Mutating a nanobody against an N-acetyltransferase domain-containing protein

Target sequence: MKFKVRVGNINDASSITRIYNQGIEDRIATLETRLRNEKDMTEWLTNREERYKVIVIEDDDNIIYGWASINVFNSRCCYSGVGDISIYIGREHRGKGVGKILLNALLHVAKEQDFHKLVLSTFDFNKVGHKLYKALGFREVGTYMEQGILDGKFVNITVMEKLL

Starting nanobody, numbered sequentially rather than by an antibody scheme: EVQLVESGGGLVQAGGSLRLSCAASGFFLHAMRKYWYRQAPGKEREWVAAISSKGNTEYADSVKGRFTISRDNSKNTVYLQMNSLKPEDTAVYYCNVKFQYRPEDTEEYWGQGTQVTVSS

All structures and binding effects described here are computed predictions, not measurements.

The first variant combines R33T in the binder's CDR1 with P103D in CDR3. Arg33 rests against target Asn47, and Pro103 nestles against target Tyr20, Met41 and Trp44. When the pair is introduced into the starting design, predicted binding declines, and the binder can no longer be placed reliably. Putting a carboxylate against aromatic rings and a methionine is probably costly, though R33T may share the blame.

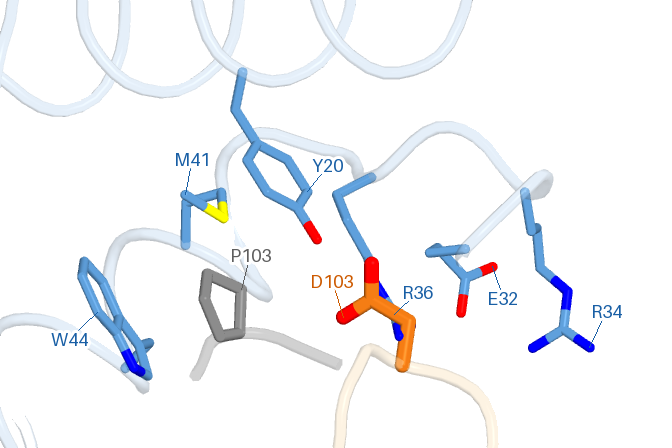
P103D near target Tyr20, Met41 and Trp44, with the variant laid onto the earlier pose; the old side chain is gray, the new one orange and target residues blue. In every panel, a dashed line is a polar contact in that particular model; the discussion ignores those that don't recur across predictions.

Next come S52Y and S53N in CDR2, where Ser52 has no consistent contact and Ser53 lies against target Glu49. The result is likely on par with the starting design, which stays the working design. Tyr52 only grazes target Asn47, while Asn53 packs on that residue and hydrogen-bonds to its backbone. Binder Tyr101 loses its backbone bond to target Arg48, so gains and losses may cancel.

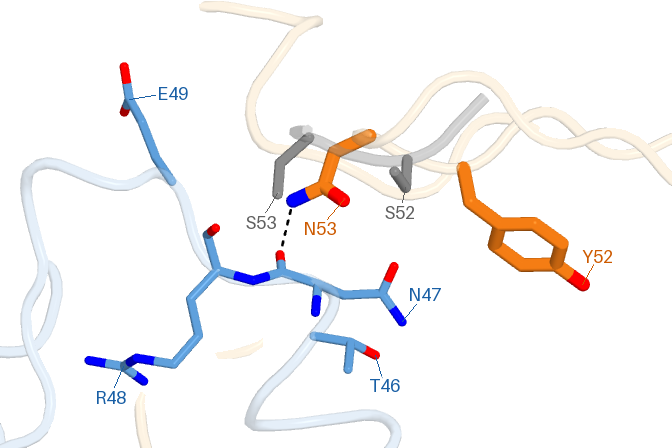
S53N and S52Y beside target Asn47, Arg48 and Glu49.

Y101K and R102G alter neighbors in CDR3. Tyr101 packs on target Val72 and bonds through its backbone to target Trp44 and Arg48, while Arg102 forms a salt bridge with target Asp84. Predicted binding is impaired, and no trustworthy pose emerges. Glycine cannot make the salt bridge, a plausible cause, but the two mutations are not separated here.

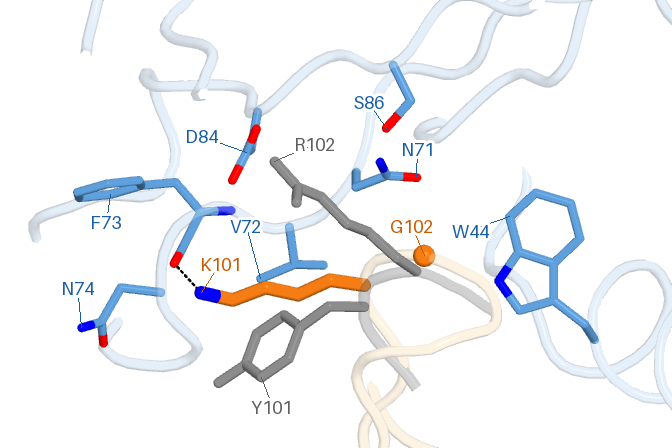
Y101K and R102G near target Trp44, Val72 and Asp84.

Y101G removes that same ring from target Val72, together with M32Q in CDR1, where Met32 just brushes target Ser75. With these in place, modelled binding improves, and the variant becomes the working design. Gly101 keeps both backbone bonds, Gln32 lightly touches target Glu49, and binder Gln100 now packs on target Asn47. Binder Glu104 also comes near the like charge of target Glu32. Glycine may let the loop settle more comfortably, although M32Q could contribute.

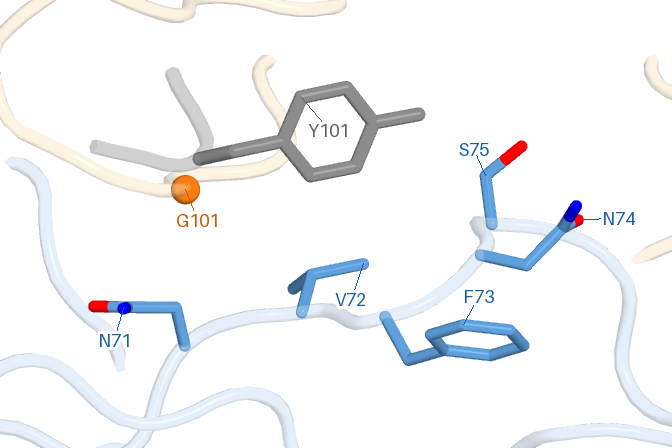
Y101G beside target Asn71, Val72 and Phe73.

F28L and S52H change a CDR1 ring that packs on target Cys77 and a CDR2 serine that hardly reaches target Glu49. This variant is expected to bind about as well as the working design and is not kept. Leu28 has no lasting contact, and His52 is as marginal as the serine. Perhaps in compensation, binder Arg33 bonds to the backbone of target Thr46, binder Tyr109 packs on target Ser75, and binder Glu104 is no longer close to the charge of target Glu32.

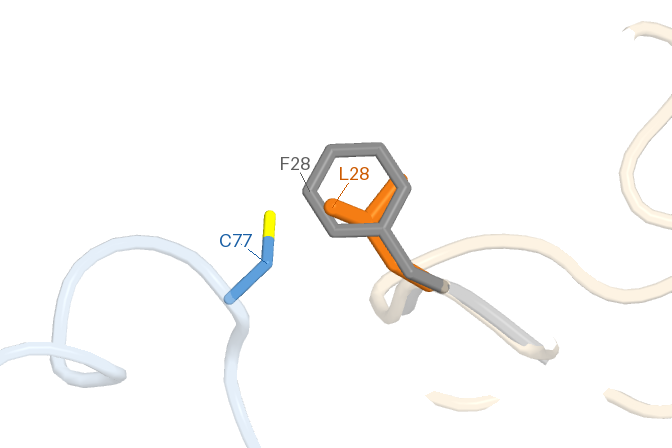
F28L next to target Cys77.

F99I and E104D both fall in CDR3. Phe99 covers target Val72 and Ser75, while Glu104 hydrogen-bonds to target Tyr20 and Thr30 and lies against target Glu32. Binding is predicted to improve, and both mutations are carried forward. Ile99 retains the packing, and Asp104 gives up Tyr20 but keeps Thr30 and Glu32. Binder Lys98 gains a backbone bond to target Asn47, and binder Gln100 gains bonds to target Arg48 and Glu49, though binder Arg33 loses a backbone bond to Glu49. The smaller side chains may seat the loop better, but neither can be credited alone.

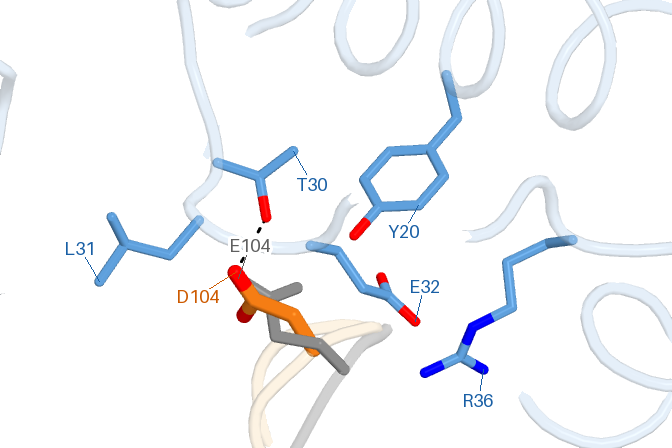
E104D among target Tyr20, Thr30 and Glu32.

D104Y replaces the aspartate that bonds to target Thr30 and packs on target Glu32. When it enters the working design, predicted binding falls sharply. Tyr104 lies instead against target Tyr20, Arg36, Asp40 and Met41. Binder Arg102 gains a backbone bond to target Trp44 but leaves target Asn71, and the backbone bonds from binder Lys98 and Gln100 to target Asn47 and Arg48 disappear. The bulky ring seems to shift the loop, and its new packing apparently cannot repay the lost hydrogen bonds.

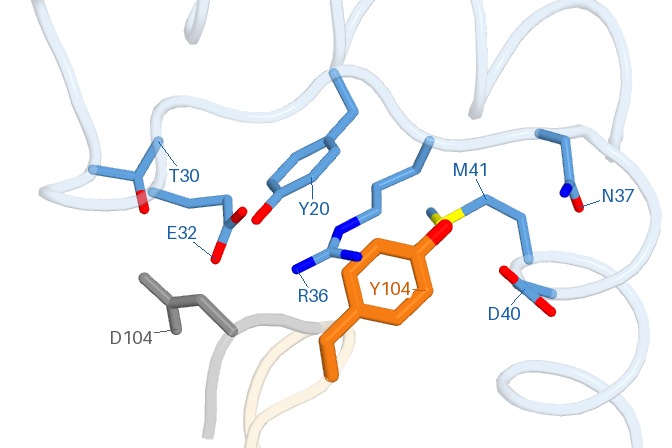
D104Y with target Tyr20, Thr30, Arg36, Asp40 and Met41.

F28M and S52Y revisit the ring on target Cys77 and the serine at the fringe of target Glu49. The pair likely makes a poorer binder than the working design. Met28 scarcely meets Cys77, and Tyr52 finds no regular partner. Binder Arg33 gains packing on target Asn47, but binder Tyr35 and Lys98 lose their bonds to that residue, and binder Gln100 loses its bond to target Arg48. These losses may matter more than the ring, since the Leu28 variant left Cys77 without a predicted penalty.

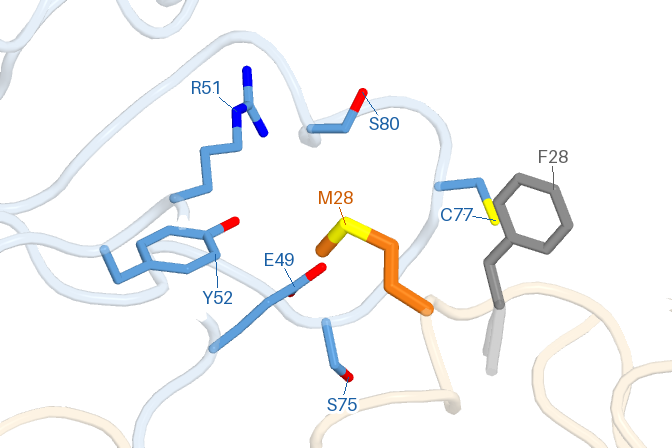
F28M near target Ser75, Cys77 and Ser80.

S53R and K98R put arginines in CDR2 and CDR3. Ser53 now bonds to target Glu49 through both hydroxyl and backbone, and the Lys98 backbone bonds to target Asn47. Modelled binding is weakened. Arg53 moves to target Arg48, packing on it and bonding to its backbone, while Arg98 makes no stable contact. Binder Arg33 trades its Glu49 salt bridge for a bond to Asn47, and the bonds from binder Tyr35 and Gln100 to Asn47 and Arg48 go. Despite a few gains elsewhere, the long side chains appear to unsettle this polar network.

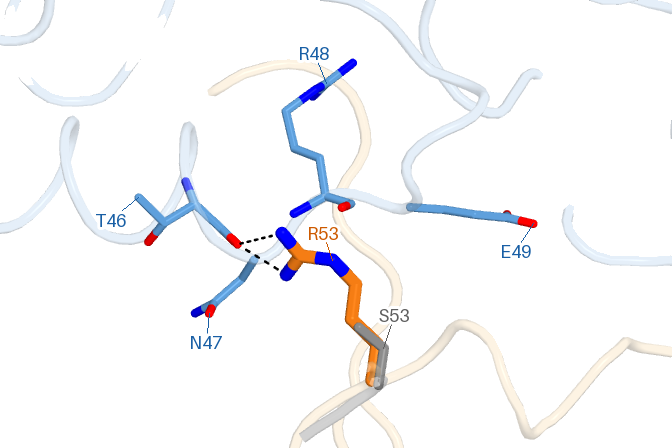
S53R by target Asn47, Arg48 and Glu49, with the old binder laid onto the new pose.

G101A adds a methyl group to the residue whose backbone bonds to target Trp44 and Arg48. On its introduction, computed binding declines. Ala101 keeps both bonds, but binder Arg33 loses its salt bridge to target Glu49 and binder Lys98 its bond to target Asn47. The local contacts do not explain this; perhaps the loop needs the backbone freedom of glycine.

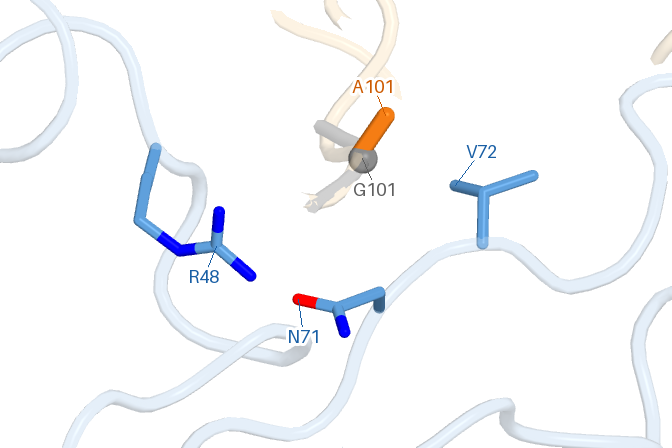
G101A beside target Arg48, Asn71 and Val72.

S53G strips away the hydroxyl that bonds to target Glu49. The outcome is probably a weaker binder than the working design. Gly53 retains only the backbone bond, and binder Lys98 and Gln100 lose theirs to target Asn47 and Arg48. A hydroxyl is a good donor for a carboxylate, and this single mutation suggests that it helps hold the surrounding contacts in place.

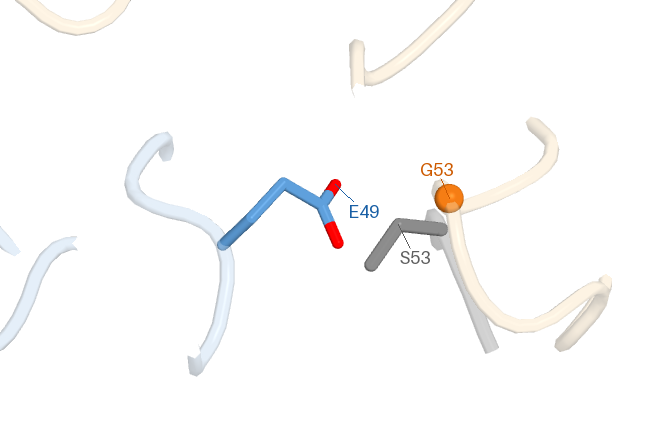
S53G next to target Glu49.

R102V changes the arginine that packs on target Asn71 and pairs with target Asp84. Predicted binding is severely impaired, and the binder has no dependable pose. Valine has neither the reach nor the charge to engage Asp84. Together with the earlier Gly102 variant, this points to the arginine as an anchor.

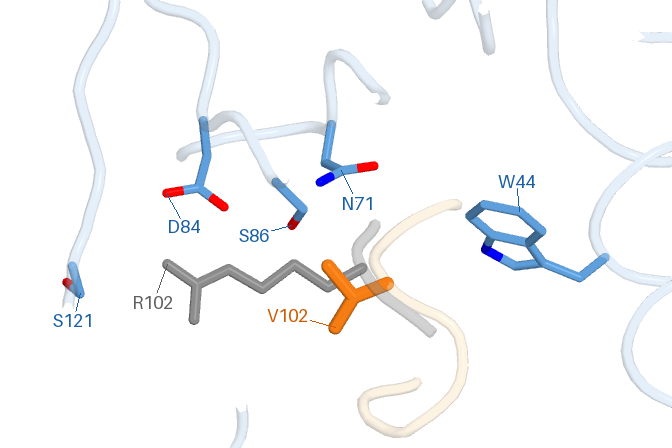
R102V near target Asn71, Asp84 and Ser86.

A31Y enlarges a CDR1 residue that only skims target Tyr52. With this mutation, predicted binding improves greatly, and the variant becomes the working design. Tyr31 packs on target Arg51, and an aromatic face suits both the aliphatic stem and the flat guanidinium of an arginine. That added surface likely accounts for the gain, which comes even though binder Gln100 loses its backbone bond to target Arg48.

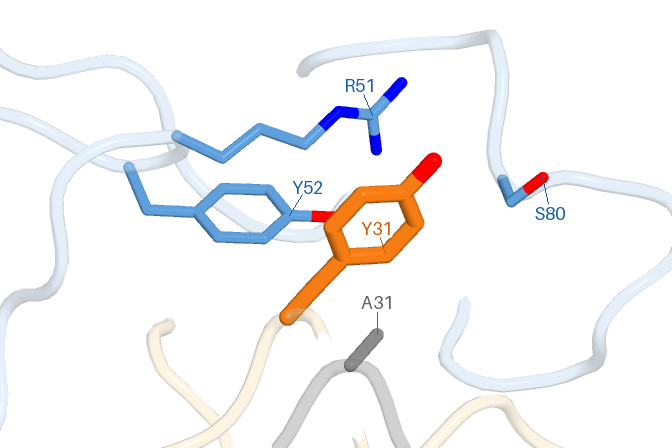
A31Y with target Arg51, Tyr52 and Ser80.

F27Y adds a hydroxyl to a CDR1 ring in glancing contact with target Ser75 and Cys77. This is expected to be a poorer binder than the working design. Tyr27 still only brushes Cys77, and binder Gly26 loses its backbone-to-backbone bond with that cysteine. Binder Ser53 and Lys54 stop packing on target Glu49 and Glu50, though binder Arg33 picks up target Asn47. The hydroxyl finds no partner on the target and may nudge CDR1 out of position.

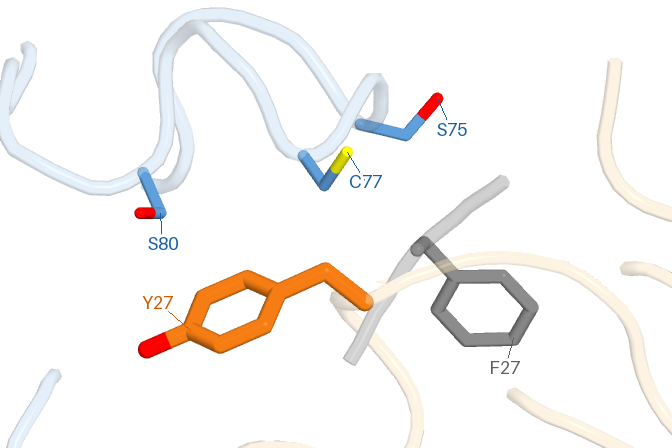
F27Y near target Ser75, Cys77 and Ser80.

Y35I changes a CDR1 tyrosine that hydrogen-bonds to target Asn47, while G101Y restores the original ring at the position whose backbone holds target Trp44 and Arg48. Modelled binding is much worse. Ile35 has no persistent contact, and Tyr101 keeps the backbone bonds and regains target Val72. Binder Gln100 adds packing on Trp44, but binder Arg33 loses target Glu49 and binder Lys98 its bond to Asn47. Those two losses echo G101A, so a side chain at 101 may again be costly, alongside the missing Tyr35 hydroxyl.

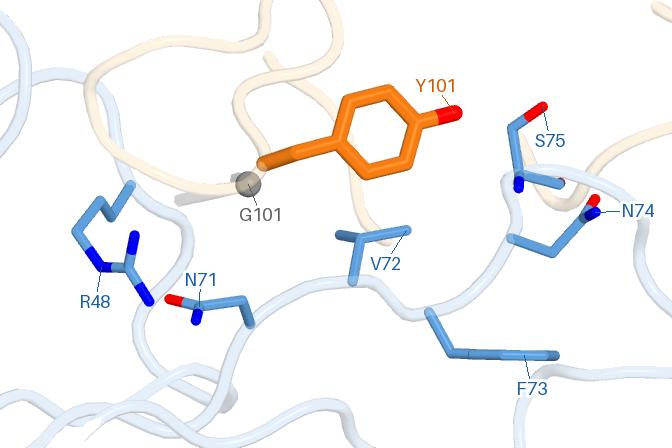
G101Y beside target Arg48, Asn71 and Val72.

Y31I and D104E replace the ring on target Arg51 and the aspartate that bonds to target Thr30 near the charge of target Glu32. When both are introduced, predicted binding drops steeply. Ile31 makes only faint contact with target Glu49, Tyr52 and Ser80. Glu104 keeps Thr30 and recovers the bond to target Tyr20. Binder Arg33 and Arg102 gain bonds to target Glu49 and Ser121, while binder Lys98 loses target Asn47. Given the effect of A31Y alone, leaving Arg51 is a likely cause, though the longer acid may add to it.

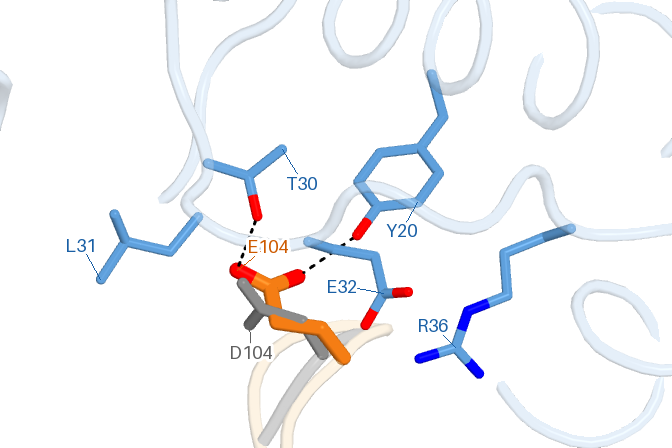
D104E among target Tyr20, Thr30 and Glu32.

The best design overall is the A31Y variant, which also carries M32Q, F99I, Y101G and E104D. It is predicted to bind far better than the start, with moderate confidence in the modelled interface.

Final sequence: EVQLVESGGGLVQAGGSLRLSCAASGFFLHYQRKYWYRQAPGKEREWVAAISSKGNTEYADSVKGRFTISRDNSKNTVYLQMNSLKPEDTAVYYCNVKIQGRPDDTEEYWGQGTQVTVSS

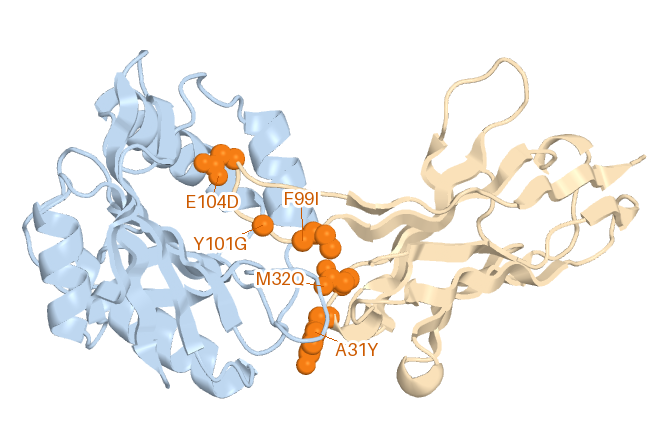
The final complex, with the target pale blue, the binder pale orange and side chains that differ from the start as orange spheres.

For this target, the predictions favor a CDR3 with arginine at 102 to pair with target Asp84, and glycine at 101, its backbone bonding to target Trp44 and Arg48. With less direct evidence, they favor a hydrophobic residue at 99 on target Val72, proline at 103 against target Tyr20, Met41, Trp44 and Trp67, and aspartate at 104 for target Thr30. In CDR1, they favor an aromatic ring at 31 on target Arg51, the clearest gain from a single mutation. Target Asn47, Glu49 and Glu50 appear to want polar partners: binder Tyr35 and the Lys98 backbone for the first, Arg33 and Ser53 for the second, and Lys54 for the third. The predictions argue against a side chain at 101, loss of Arg102, a bulky ring at 104, removal of the hydroxyl at 53 or addition of one at 27, and they show no benefit from enlarging position 52.